# Fitting an antibody to a cold-shock protein

How does a binder grip a surface that is both greasy and charged? Our target, a cold-shock protein from Hyphomicrobiales, exposes valine and isoleucine side chains on its strands, amid lysines, arginines and histidines. An antibody Fv must cover the hydrocarbon while accommodating the charges. Every structure and every change in binding here is a computer prediction, not a measurement.

Target: MCKGTVKHYDGRKGVGIVIPDNGGKDLIIDIKALDRAGLGSPAIGQTLEFDVETDRHGREFAVSLRLT

Starting Fv: VH: EVQLVESGPALVKPTQTLTLTCSFSGFSLSTSGLDVSWIRQPPGKALEWLALIDLDDGSTYITYSSSLKTRLTISKDTSKSQVVLTMTNMDPVDTATYYCARDDDEMSLFGKVFDLWGRGTLVTVSS VL: QPVLTQPPSASGTPGQRVTISCSGSSSLNDDTEVSWYQQVPGTAPKLLIYGNDERPSGVPDRFSGSKSATSASLAISGLQSEDEADYYCAALEDLDSDDVVFGGGTKLTVL

Backbone model:
């Protein structure tokens, strides 16, 4: 279970960036994860709890999103 | 089979307005996640991005180069599979090869990736 | 102006490995994605690398990309005479901008 803050969200592409509280590499947030969580487009500065998944290219995604 | 073709005048006089058309085939305007950009290249110089328009039938999203925004207008014609660029007040420094190029959102999360390019059309601006 | 800086030229002999750098302290950071384009003289650019290190279908695996926070690199191994071309990196000016910035280009000569 990780926490982080939304740095950027592009509503057109349905993709954004979350800065993890633990100081690790920035994570990707996407519209699929937002839709599964029943969340709308996040505001810059919004905090979230999430799990981390890695795709086949080594990119890390924030998934299983929850409001804090 | 999937291709982009630029068309327009080869010669434009200073102060005139340039109109360029990008005709595409092998994909439709209803394909989501695809955009078309215009990019130019002065002879012997680097590439310069100009403008973008999405190919979605249900919406229109347009962006312009910040430095050229006041001179550019981009549009699409869904019935003709065309994208049109208009550039006002042409000057000899605008002499360049003009390309249209496709950007596929699936290839980049935080950028634009031009996976398909037209052959380009040379536009010379001369008095 | 924020730019992506590339060496204006590079060279190598057939079979060698050549690298081309792309740097931009104002345009590149940990989150930006870099793409690379090859332009053979007289032709349109062709995508070589996207997403910092991904090859599209049809691009030989001797082309590879890498990226750090403020720089990116294109590597060409097993250099061939047909690799003689201009090479451009590209990225967004920043994540909040729609402007695409191209590097100034590198002319690669195969000796």
């Amino acid at each position: 279970m990780c926490k982080g803050t939304v740095k950027h969200y592009d509503g057109r592409k349905g993709v954004g960036i979350v800065i993890p509280d633990n100081g690790g590499k920035d994570l990707i947030i996407d519209i699929k994860a937002l839709d599964r969580a029943g969340l709308g487009s996040p505001a810059i500065g919004q905090t979230l709890e999430f799990d981390v998944e890695t795709d086949r290219h080594g990119r890390e995604f924030a998934v299983s999103l929850r409001l804090t | 089979e999937v291709q982009l073709v630029e068309s327009g005048p080869a010669l434009v006089k200073p102060t005139q307005t340039l109109t360029l058309t990008c005709s595409f085939s092998g994909f439709s305007l209803s394909t989501s996640g695809l955009d078309v950009s215009w990019i130019r290249q002065p002879p012997g110089k680097a590439l310069e991005w100009l403008a973008l328009i999405d190919l979605d039938d249900g919406s229109t999203y347009i962006t312009y180069s910040s430095s050229l925004k006041t001179r550019l207008t981009i549009s699409k014609d869904t019935s003709k599979s065309q994208v049109v660029l208009t550039m006002t007040n042409m000057d000899p420094v605008d002499t360049a090869t003009y390309y249209c190029a496709r950007d596929d959102d699936e290839m980049s999360l935080f950028g634009k990736v031009f996976d398909l390019w037209g052959r380009g059309t040379l536009v010379t601006v001369s008095s | 102006q924020p730019v992506l800086t590339q060496p204006p030229s590079a060279s190598g002999t057939p079979g060698q490995r050549v690298t081309i750098s792309c740097s931009g302290s104002s345009s590149l950071n940990d989150d930006t994605e870099v793409s690379w384009y090859q332009q053979v003289p007289g032709t349109a650019p062709k995508l070589l690398i996207y997403g910092n290190d991904e090859r599209p279908s049809g691009v030989p695996d001797r082309f590879s990309g890498s990226k750090s926070a403020t720089s990116a690199s294109l590597a060409i191994s097993g250099l061939q005479s047909e690799d003689e071309a201009d090479y451009y990196c590209a990225a967004l000016e920043d994540l909040d901008s729609d402007d695409v910035v191209f590097g100034g280009g590198t002319k690669l000569t195969v000796l």

Numbering is sequential along each chain, rather than by an antibody scheme. Each mutant is built on the running best, initially the starting Fv.

## Mutant 1

Q: Heavy Gly111 in CDR-H3 makes a backbone hydrogen bond to target Lys13, and light Asp96 in CDR-L3 hydrogen-bonds to target His8. After heavy Gly111→Ala/light Asp96→Tyr, does the binder bind more or less avidly?

A: Less avidly, the prediction says, and no reliable pose emerges. Either the added methyl or the bulky ring could be responsible.

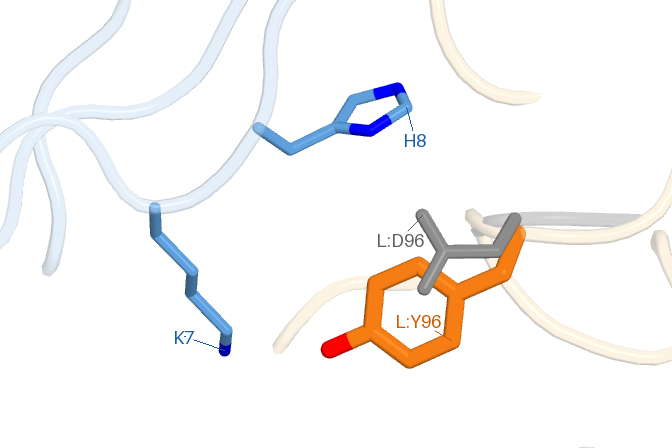
Light Asp96→Tyr overlaid on the earlier pose near target Lys7 and His8, with the old side chain gray, the new orange and the target blue. Each close-up shows one of several predicted models, with close polar atoms joined by dashes; a bond that most other predictions lack is treated as absent in the text.

## Mutant 2

Q: Heavy Asp105 in CDR-H3 forms a salt bridge with target Lys13. Light Asp31 in CDR-L1 forms one with target Lys7, resting against target Ile17 and Asp26. Could you tell me whether heavy Asp105→Glu/light Asp31→Glu improves affinity?

A: No, predicted affinity drops, and the placement becomes uncertain. Both charges survive, so the extra length at one or both positions probably fits badly.

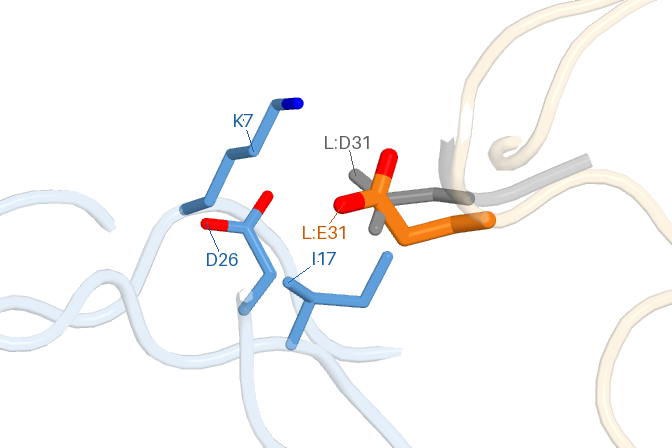
Light Asp31→Glu with target Lys7, Ile17 and Asp26.

## Mutant 3

Q: Light Leu95 in CDR-L3 grazes target His8 and Ile17. Suppose we might order light Leu95→Ile: does it bind better or worse than the running best?

A: Neither; modelled binding is about the same. Isoleucine sits more snugly against both residues, apparently too small a change to matter. We keep leucine.

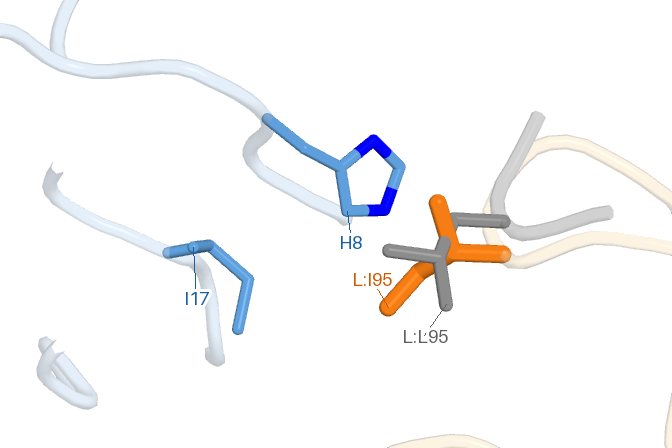
Light Leu95→Ile with target His8 and Ile17.

## Mutant 4

Q: Heavy Leu109 in CDR-H3 lies against target Val15, Ile28 and Arg59, while heavy Gly111 bonds to target Lys13. Would heavy Leu109→Phe/Gly111→Ala outcompete the running best?

A: Plausibly not; they are predicted to be evenly matched, and we keep neither replacement. Phenylalanine retains leucine's partners and reaches target Phe61, while light Leu95 settles against target His8. Alanine preserves the backbone bond, which shifts suspicion in mutant 1 toward the tyrosine.

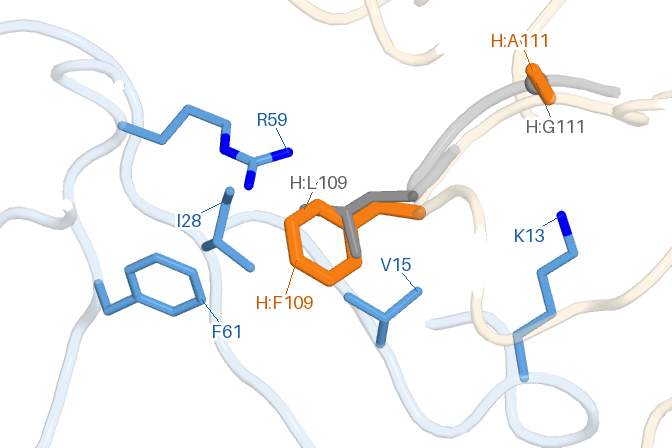
Heavy Leu109→Phe/Gly111→Ala with target Lys13, Val15, Ile28, Arg59 and Phe61.

## Mutant 5

Q: Heavy Tyr61 in CDR-H2 leans on target Arg12, and light Leu95 skims target His8 and Ile17. Is heavy Tyr61→Arg/light Leu95→Tyr favourable or unfavourable for binding?

A: Unfavourable, as computed, with no dependable pose. Arginine may repel target Arg12, or tyrosine may crowd the strand surface.

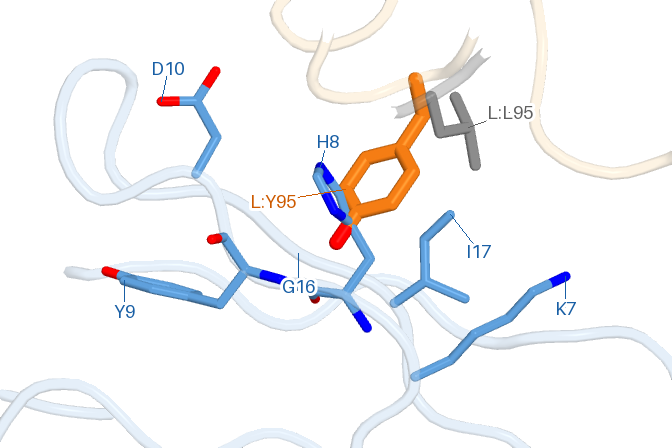
Light Leu95→Tyr overlaid on the earlier pose near target Lys7, His8, Tyr9, Asp10, Gly16 and Ile17.

## Mutant 6

Q: Heavy Phe110 in CDR-H3 covers target Val15, Gly16, Ile17 and Ile28. After heavy Phe110→Thr, is binding more or less avid?

A: Less avid, in the prediction, and the binder finds no convincing position. This lone replacement implicates the ring: small, polar threonine presumably cannot cover so broad a hydrophobic patch.

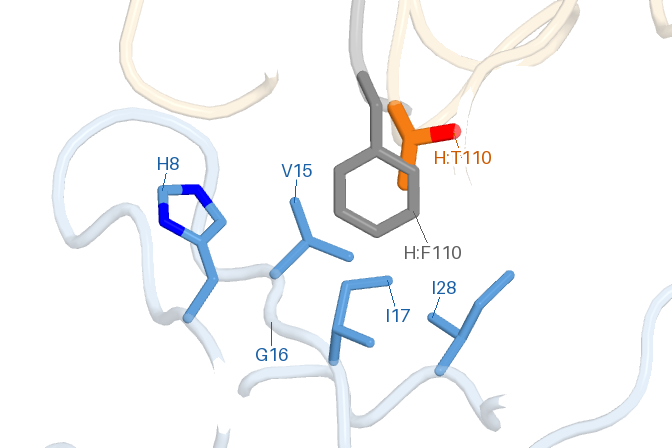
Heavy Phe110→Thr with target His8, Val15, Gly16, Ile17 and Ile28.

## Mutant 7

Q: Heavy Phe110 covers that patch, while light Glu54 in CDR-L2 touches and hydrogen-bonds to target His57. Would you tell me whether heavy Phe110→Lys/light Glu54→Asn improves affinity?

A: No, computed affinity falls, without a trustworthy pose. Burying lysine's charge against hydrocarbon is probably costly, although the shorter asparagine may contribute.

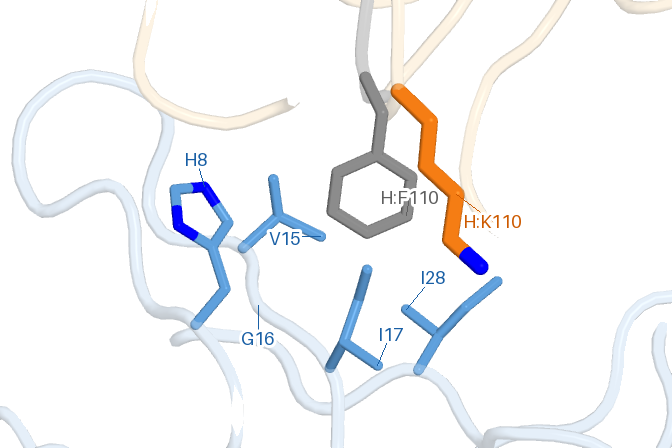
Heavy Phe110→Lys overlaid on the earlier pose near target His8, Val15, Gly16, Ile17 and Ile28.

## Mutant 8

Q: Heavy Tyr61 meets target Arg12, and light Glu54 meets target His57. Before we order heavy Tyr61→Arg/light Glu54→Trp, does it bind better or worse than the running best?

A: Worse, by prediction, and its placement is unresolved. Both mutants carrying heavy Arg61 lose ground, consistent with charge repulsion, but neither isolates it. Here tryptophan also removes a carboxylate and adds bulk.

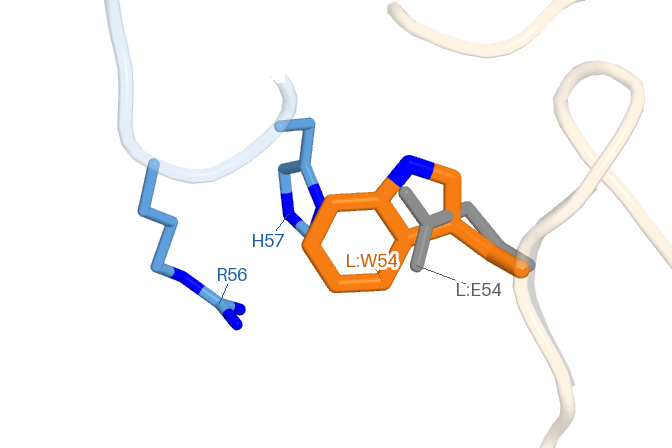
Light Glu54→Trp overlaid on the earlier pose near target Arg56 and His57.

## Mutant 9

Q: Heavy Asp105 pairs with target Lys13, and light Asp96 bonds to target His8. Would heavy Asp105→Ser/light Asp96→Glu outcompete the running best?

A: Probably not; modelled binding is level, so the running best stands. Serine only brushes target Lys13, glutamate only brushes target Lys7 and His8, and light Leu95 closes on that histidine. The lost salt bridge and hydrogen bond seem dispensable, perhaps because water competes well for exposed polar groups.

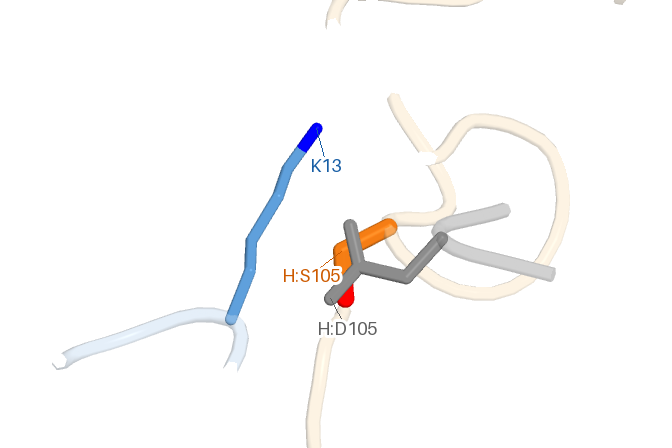
Heavy Asp105→Ser with target Lys13.

## Mutant 10

Q: Heavy Leu52 in CDR-H2 just reaches target Arg12, and light Leu95 grazes target His8 and Ile17. Is heavy Leu52→Phe/light Leu95→Arg favourable or unfavourable?

A: Unfavourable for predicted binding, with no credible pose. Arginine would bring positive charge near target Lys7, and phenylalanine may crowd its neighbours. We cannot separate the two.

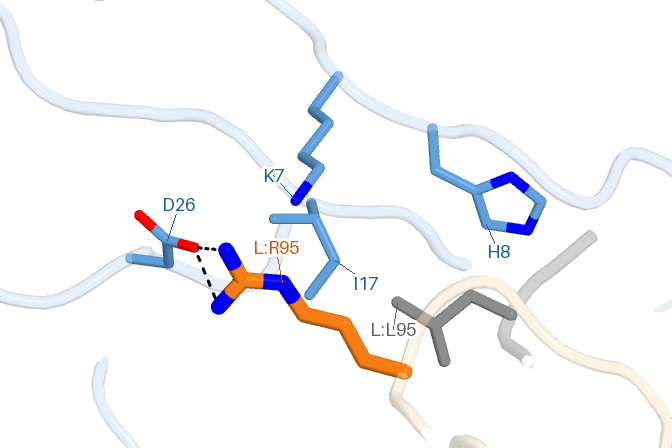
Light Leu95→Arg with target Lys7, His8, Ile17 and Asp26.

## Mutant 11

Q: Heavy Asp105 has its salt bridge to target Lys13, while light Leu28 in CDR-L1 has no steady target contact. After heavy Asp105→Arg/light Leu28→Asn, does the binder bind more or less avidly?

A: Far more avidly, the model suggests, and this becomes the running best. Arginine lies along target Arg12 and Lys13 despite their like charges, while asparagine makes no steady contact. Heavy Ser108 gains a hydrogen bond to target Lys13, and light Leu95 presses on target His8. Meanwhile heavy Leu109 leaves target Arg59, and light Glu54 leaves target His57.

Arginine's long side chain may pack well enough to offset repulsion, or asparagine may reshape CDR-L1. The credit belongs to the pair.

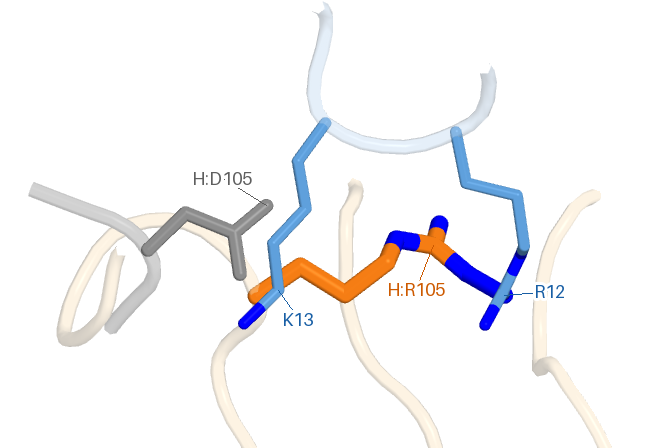
Heavy Asp105→Arg with target Arg12 and Lys13.

## Mutant 12

Q: Light Asn29 in CDR-L1 has no steady contact with the target. Can you tell me whether light Asn29→Phe improves affinity?

A: Yes, predicted affinity improves, and we carry it forward. Phenylalanine makes no steady contact either. However, light Asn28 now hydrogen-bonds to target Lys7, light Glu54 regains target His57, and heavy Phe110 sits against target Ile28. The ring may act indirectly, by settling its own loop.

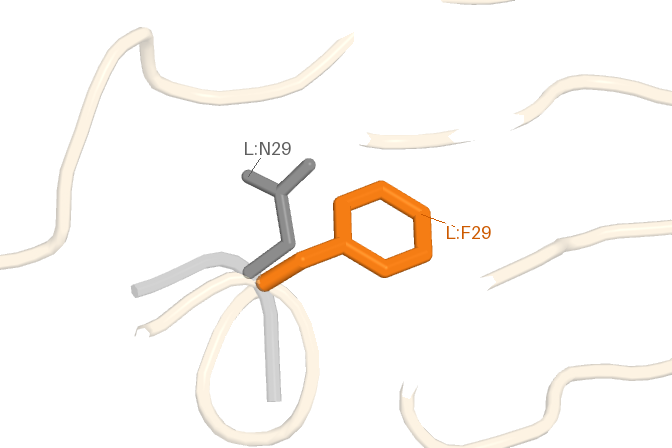
Light Asn29→Phe, with no target residue close enough to draw.

## Mutant 13

Q: Light Asp30 in CDR-L1 grazes target Lys25, and light Asp94 in CDR-L3 has no steady target partner. If we order light Asp30→Asn/Asp94→Asn, should it bind better or worse than the running best?

A: Much worse, as modelled. Neither asparagine holds a target contact, light Asn28 loses target Lys7, and heavy Phe110 loses target His8. Removing two negative charges may weaken attraction to this basic site or unsettle the loops.

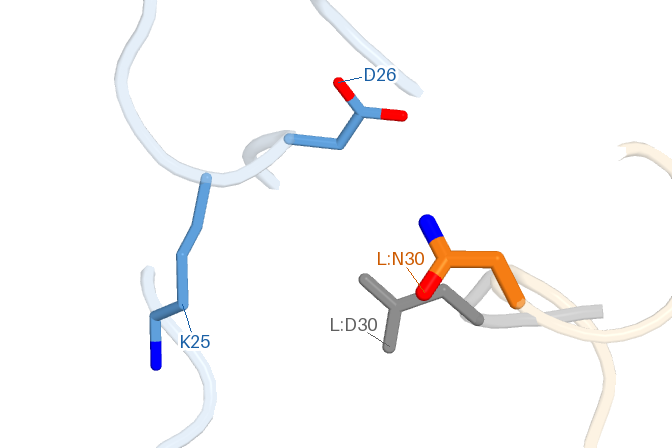
Light Asp30→Asn with target Lys25 and Asp26.

## Mutant 14

Q: Light Asp30 has only that glancing contact with target Lys25. Would light Asp30→Asn alone outcompete the running best?

A: No, it is predicted to lose, and the contact fades. Asparagine is nearly the same size, so the charge probably matters even without a salt bridge. The larger drop in mutant 13 suggests that light Asp94 contributes too.

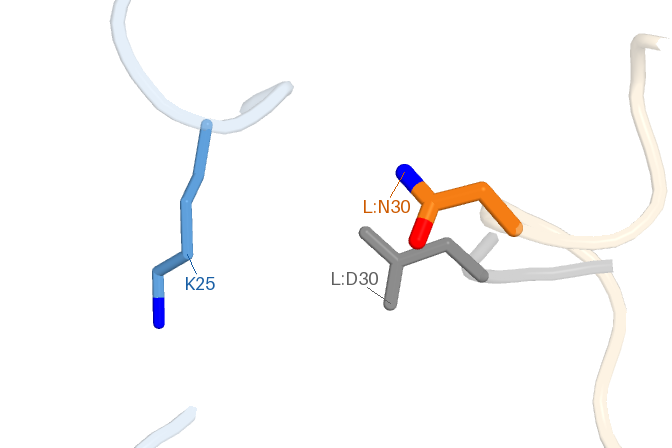
Light Asp30→Asn with target Lys25.

## Mutant 15

Q: Light Glu54 hydrogen-bonds to target His57, while light Ser97 in CDR-L3 has no steady target contact. Is light Glu54→Asp/Ser97→Thr favourable or unfavourable?

A: Unfavourable for computed binding. Aspartate scarcely reaches the histidine, threonine finds no partner, and heavy Lys112 comes near the like-charged target Arg12. The shortened acid is a plausible cause, though it is not tested alone.

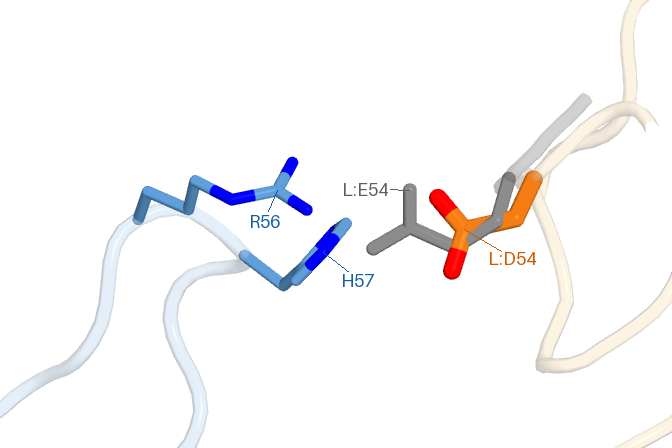
Light Glu54→Asp with target Arg56 and His57.

## Mutant 16

Q: Light Asp30 brushes target Lys25, and light Glu54 bonds to target His57. After light Asp30→Asn/Glu54→Asp, is binding more or less avid?

A: Less avid, the prediction indicates. Asparagine loses the lysine, and aspartate again falls short of a hydrogen bond. Since the asparagine is costly by itself, we learn little about the aspartate's share.

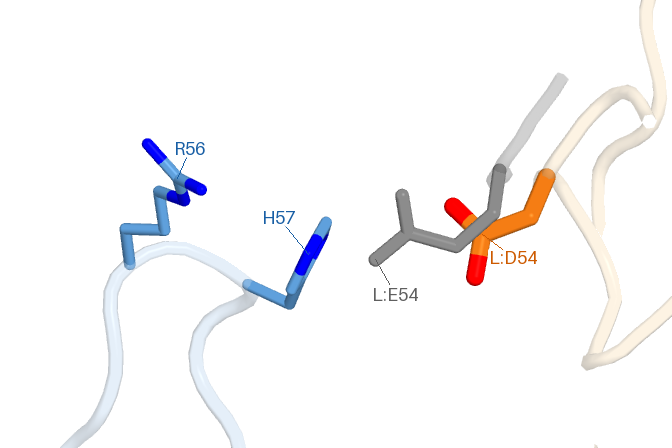
Light Glu54→Asp with target Arg56 and His57.

## Mutant 17

Q: Heavy Asp54 in CDR-H2 just touches target Arg12, as light Asp30 does target Lys25. Could you say whether heavy Asp54→Glu/light Asp30→Asn improves affinity?

A: No, predicted affinity drops sharply. Glutamate gains a salt bridge to target Arg12, but heavy Asp35 in CDR-H1 loses its own. Heavy Arg105 also leaves that arginine, heavy Ser108 loses its backbone bond to target Lys13, and the asparagine grazes target Asp26. The drop exceeds that of the asparagine alone, so glutamate may draw the arginine out of a better arrangement.

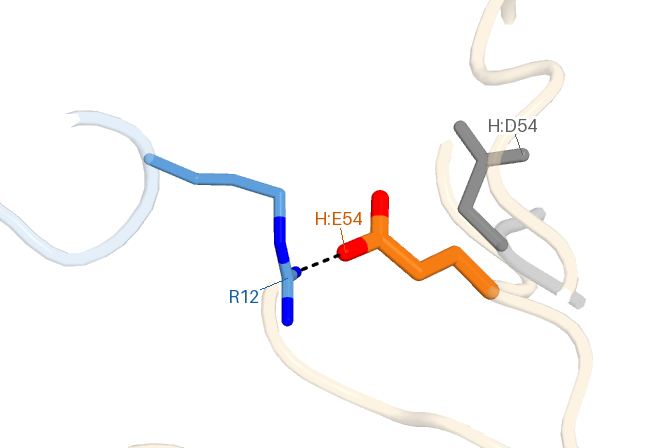
Heavy Asp54→Glu with target Arg12.

## Mutant 18

Q: Light Asp30 skims target Lys25, while light Asp31 pairs with target Lys7 beside target Ile17 and Asp26. Weighing an order for light Asp30→Asn/Asp31→Asn, should we expect better or worse binding than the running best?

A: Far worse, as computed, and the pose shifts. Light Asn30 brushes target Lys25, Gly58 and Arg59, while light Asn31 bonds to the backbone of target Asp26 and rests on target Ile28. Light Glu33, Asp53 and Asp96 gain contacts with target Arg59, Arg56 and His8, respectively. But heavy Phe110 slips off target His8 and Gly16, and heavy Ser108 loses a bond to target Lys13. The vanished salt bridge to target Lys7 probably helped hold the binder in register.

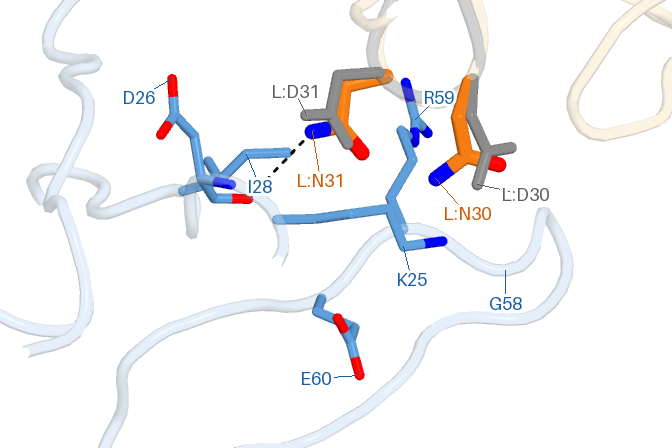
Light Asp30→Asn/Asp31→Asn, with the old binder overlaid on the new pose, near target Lys25, Asp26, Ile28, Gly58, Arg59 and Glu60.

## What this target wants

The overall best is mutant 12, carrying heavy Asp105→Arg/light Leu28→Asn/light Asn29→Phe. Its predicted binding is far better than the starting Fv's, with moderate confidence in the modelled interface.

Final Fv: VH: EVQLVESGPALVKPTQTLTLTCSFSGFSLSTSGLDVSWIRQPPGKALEWLALIDLDDGSTYITYSSSLKTRLTISKDTSKSQVVLTMTNMDPVDTATYYCARDDREMSLFGKVFDLWGRGTLVTVSS VL: QPVLTQPPSASGTPGQRVTISCSGSSSNFDDTEVSWYQQVPGTAPKLLIYGNDERPSGVPDRFSGSKSATSASLAISGLQSEDEADYYCAALEDLDSDDVVFGGGTKLTVL

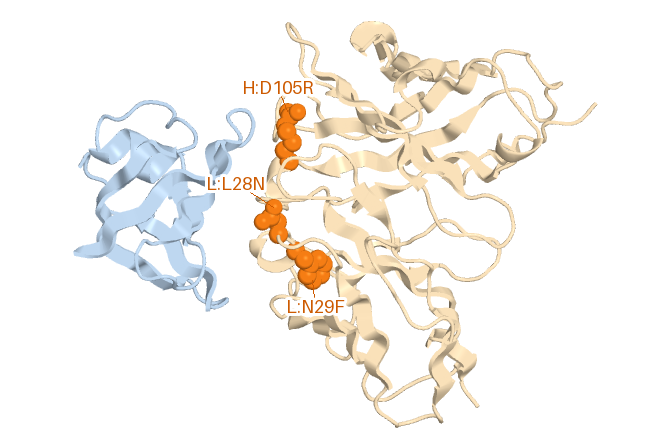
The final complex, with the target pale blue, the binder pale orange and the side chains that differ from the start as orange spheres.

The predictions favour a hydrophobic centre. Heavy Phe110 covers target His8, Val15, Gly16, Ile17 and Ile28, flanked by leucine or phenylalanine at heavy 109 and leucine or isoleucine at light 95.

Around it, they favour well-placed polar partners: light Asp31 and Asn28 for target Lys7, light Asp30 near target Lys25, and light Glu54 reaching target His57. Heavy Asp35 and Tyr61 hold target Arg12, while heavy Ser108 and the backbone of heavy Gly111 hold target Lys13. Opposite charge is not required everywhere, since heavy Arg105 is favoured when paired with light Asn28. Light Phe29 appears to help from outside the interface.

The predictions argue against a small polar or charged residue at heavy 110, and against neutralising light Asp30, Asp31 or Asp94. Less certainly, because these come only in pairs, they disfavour arginine at heavy 61, tyrosine or arginine at light 95, tyrosine at light 96, and replacing light Glu54. They also warn against a new salt bridge to target Arg12 that displaces the contacts already holding it.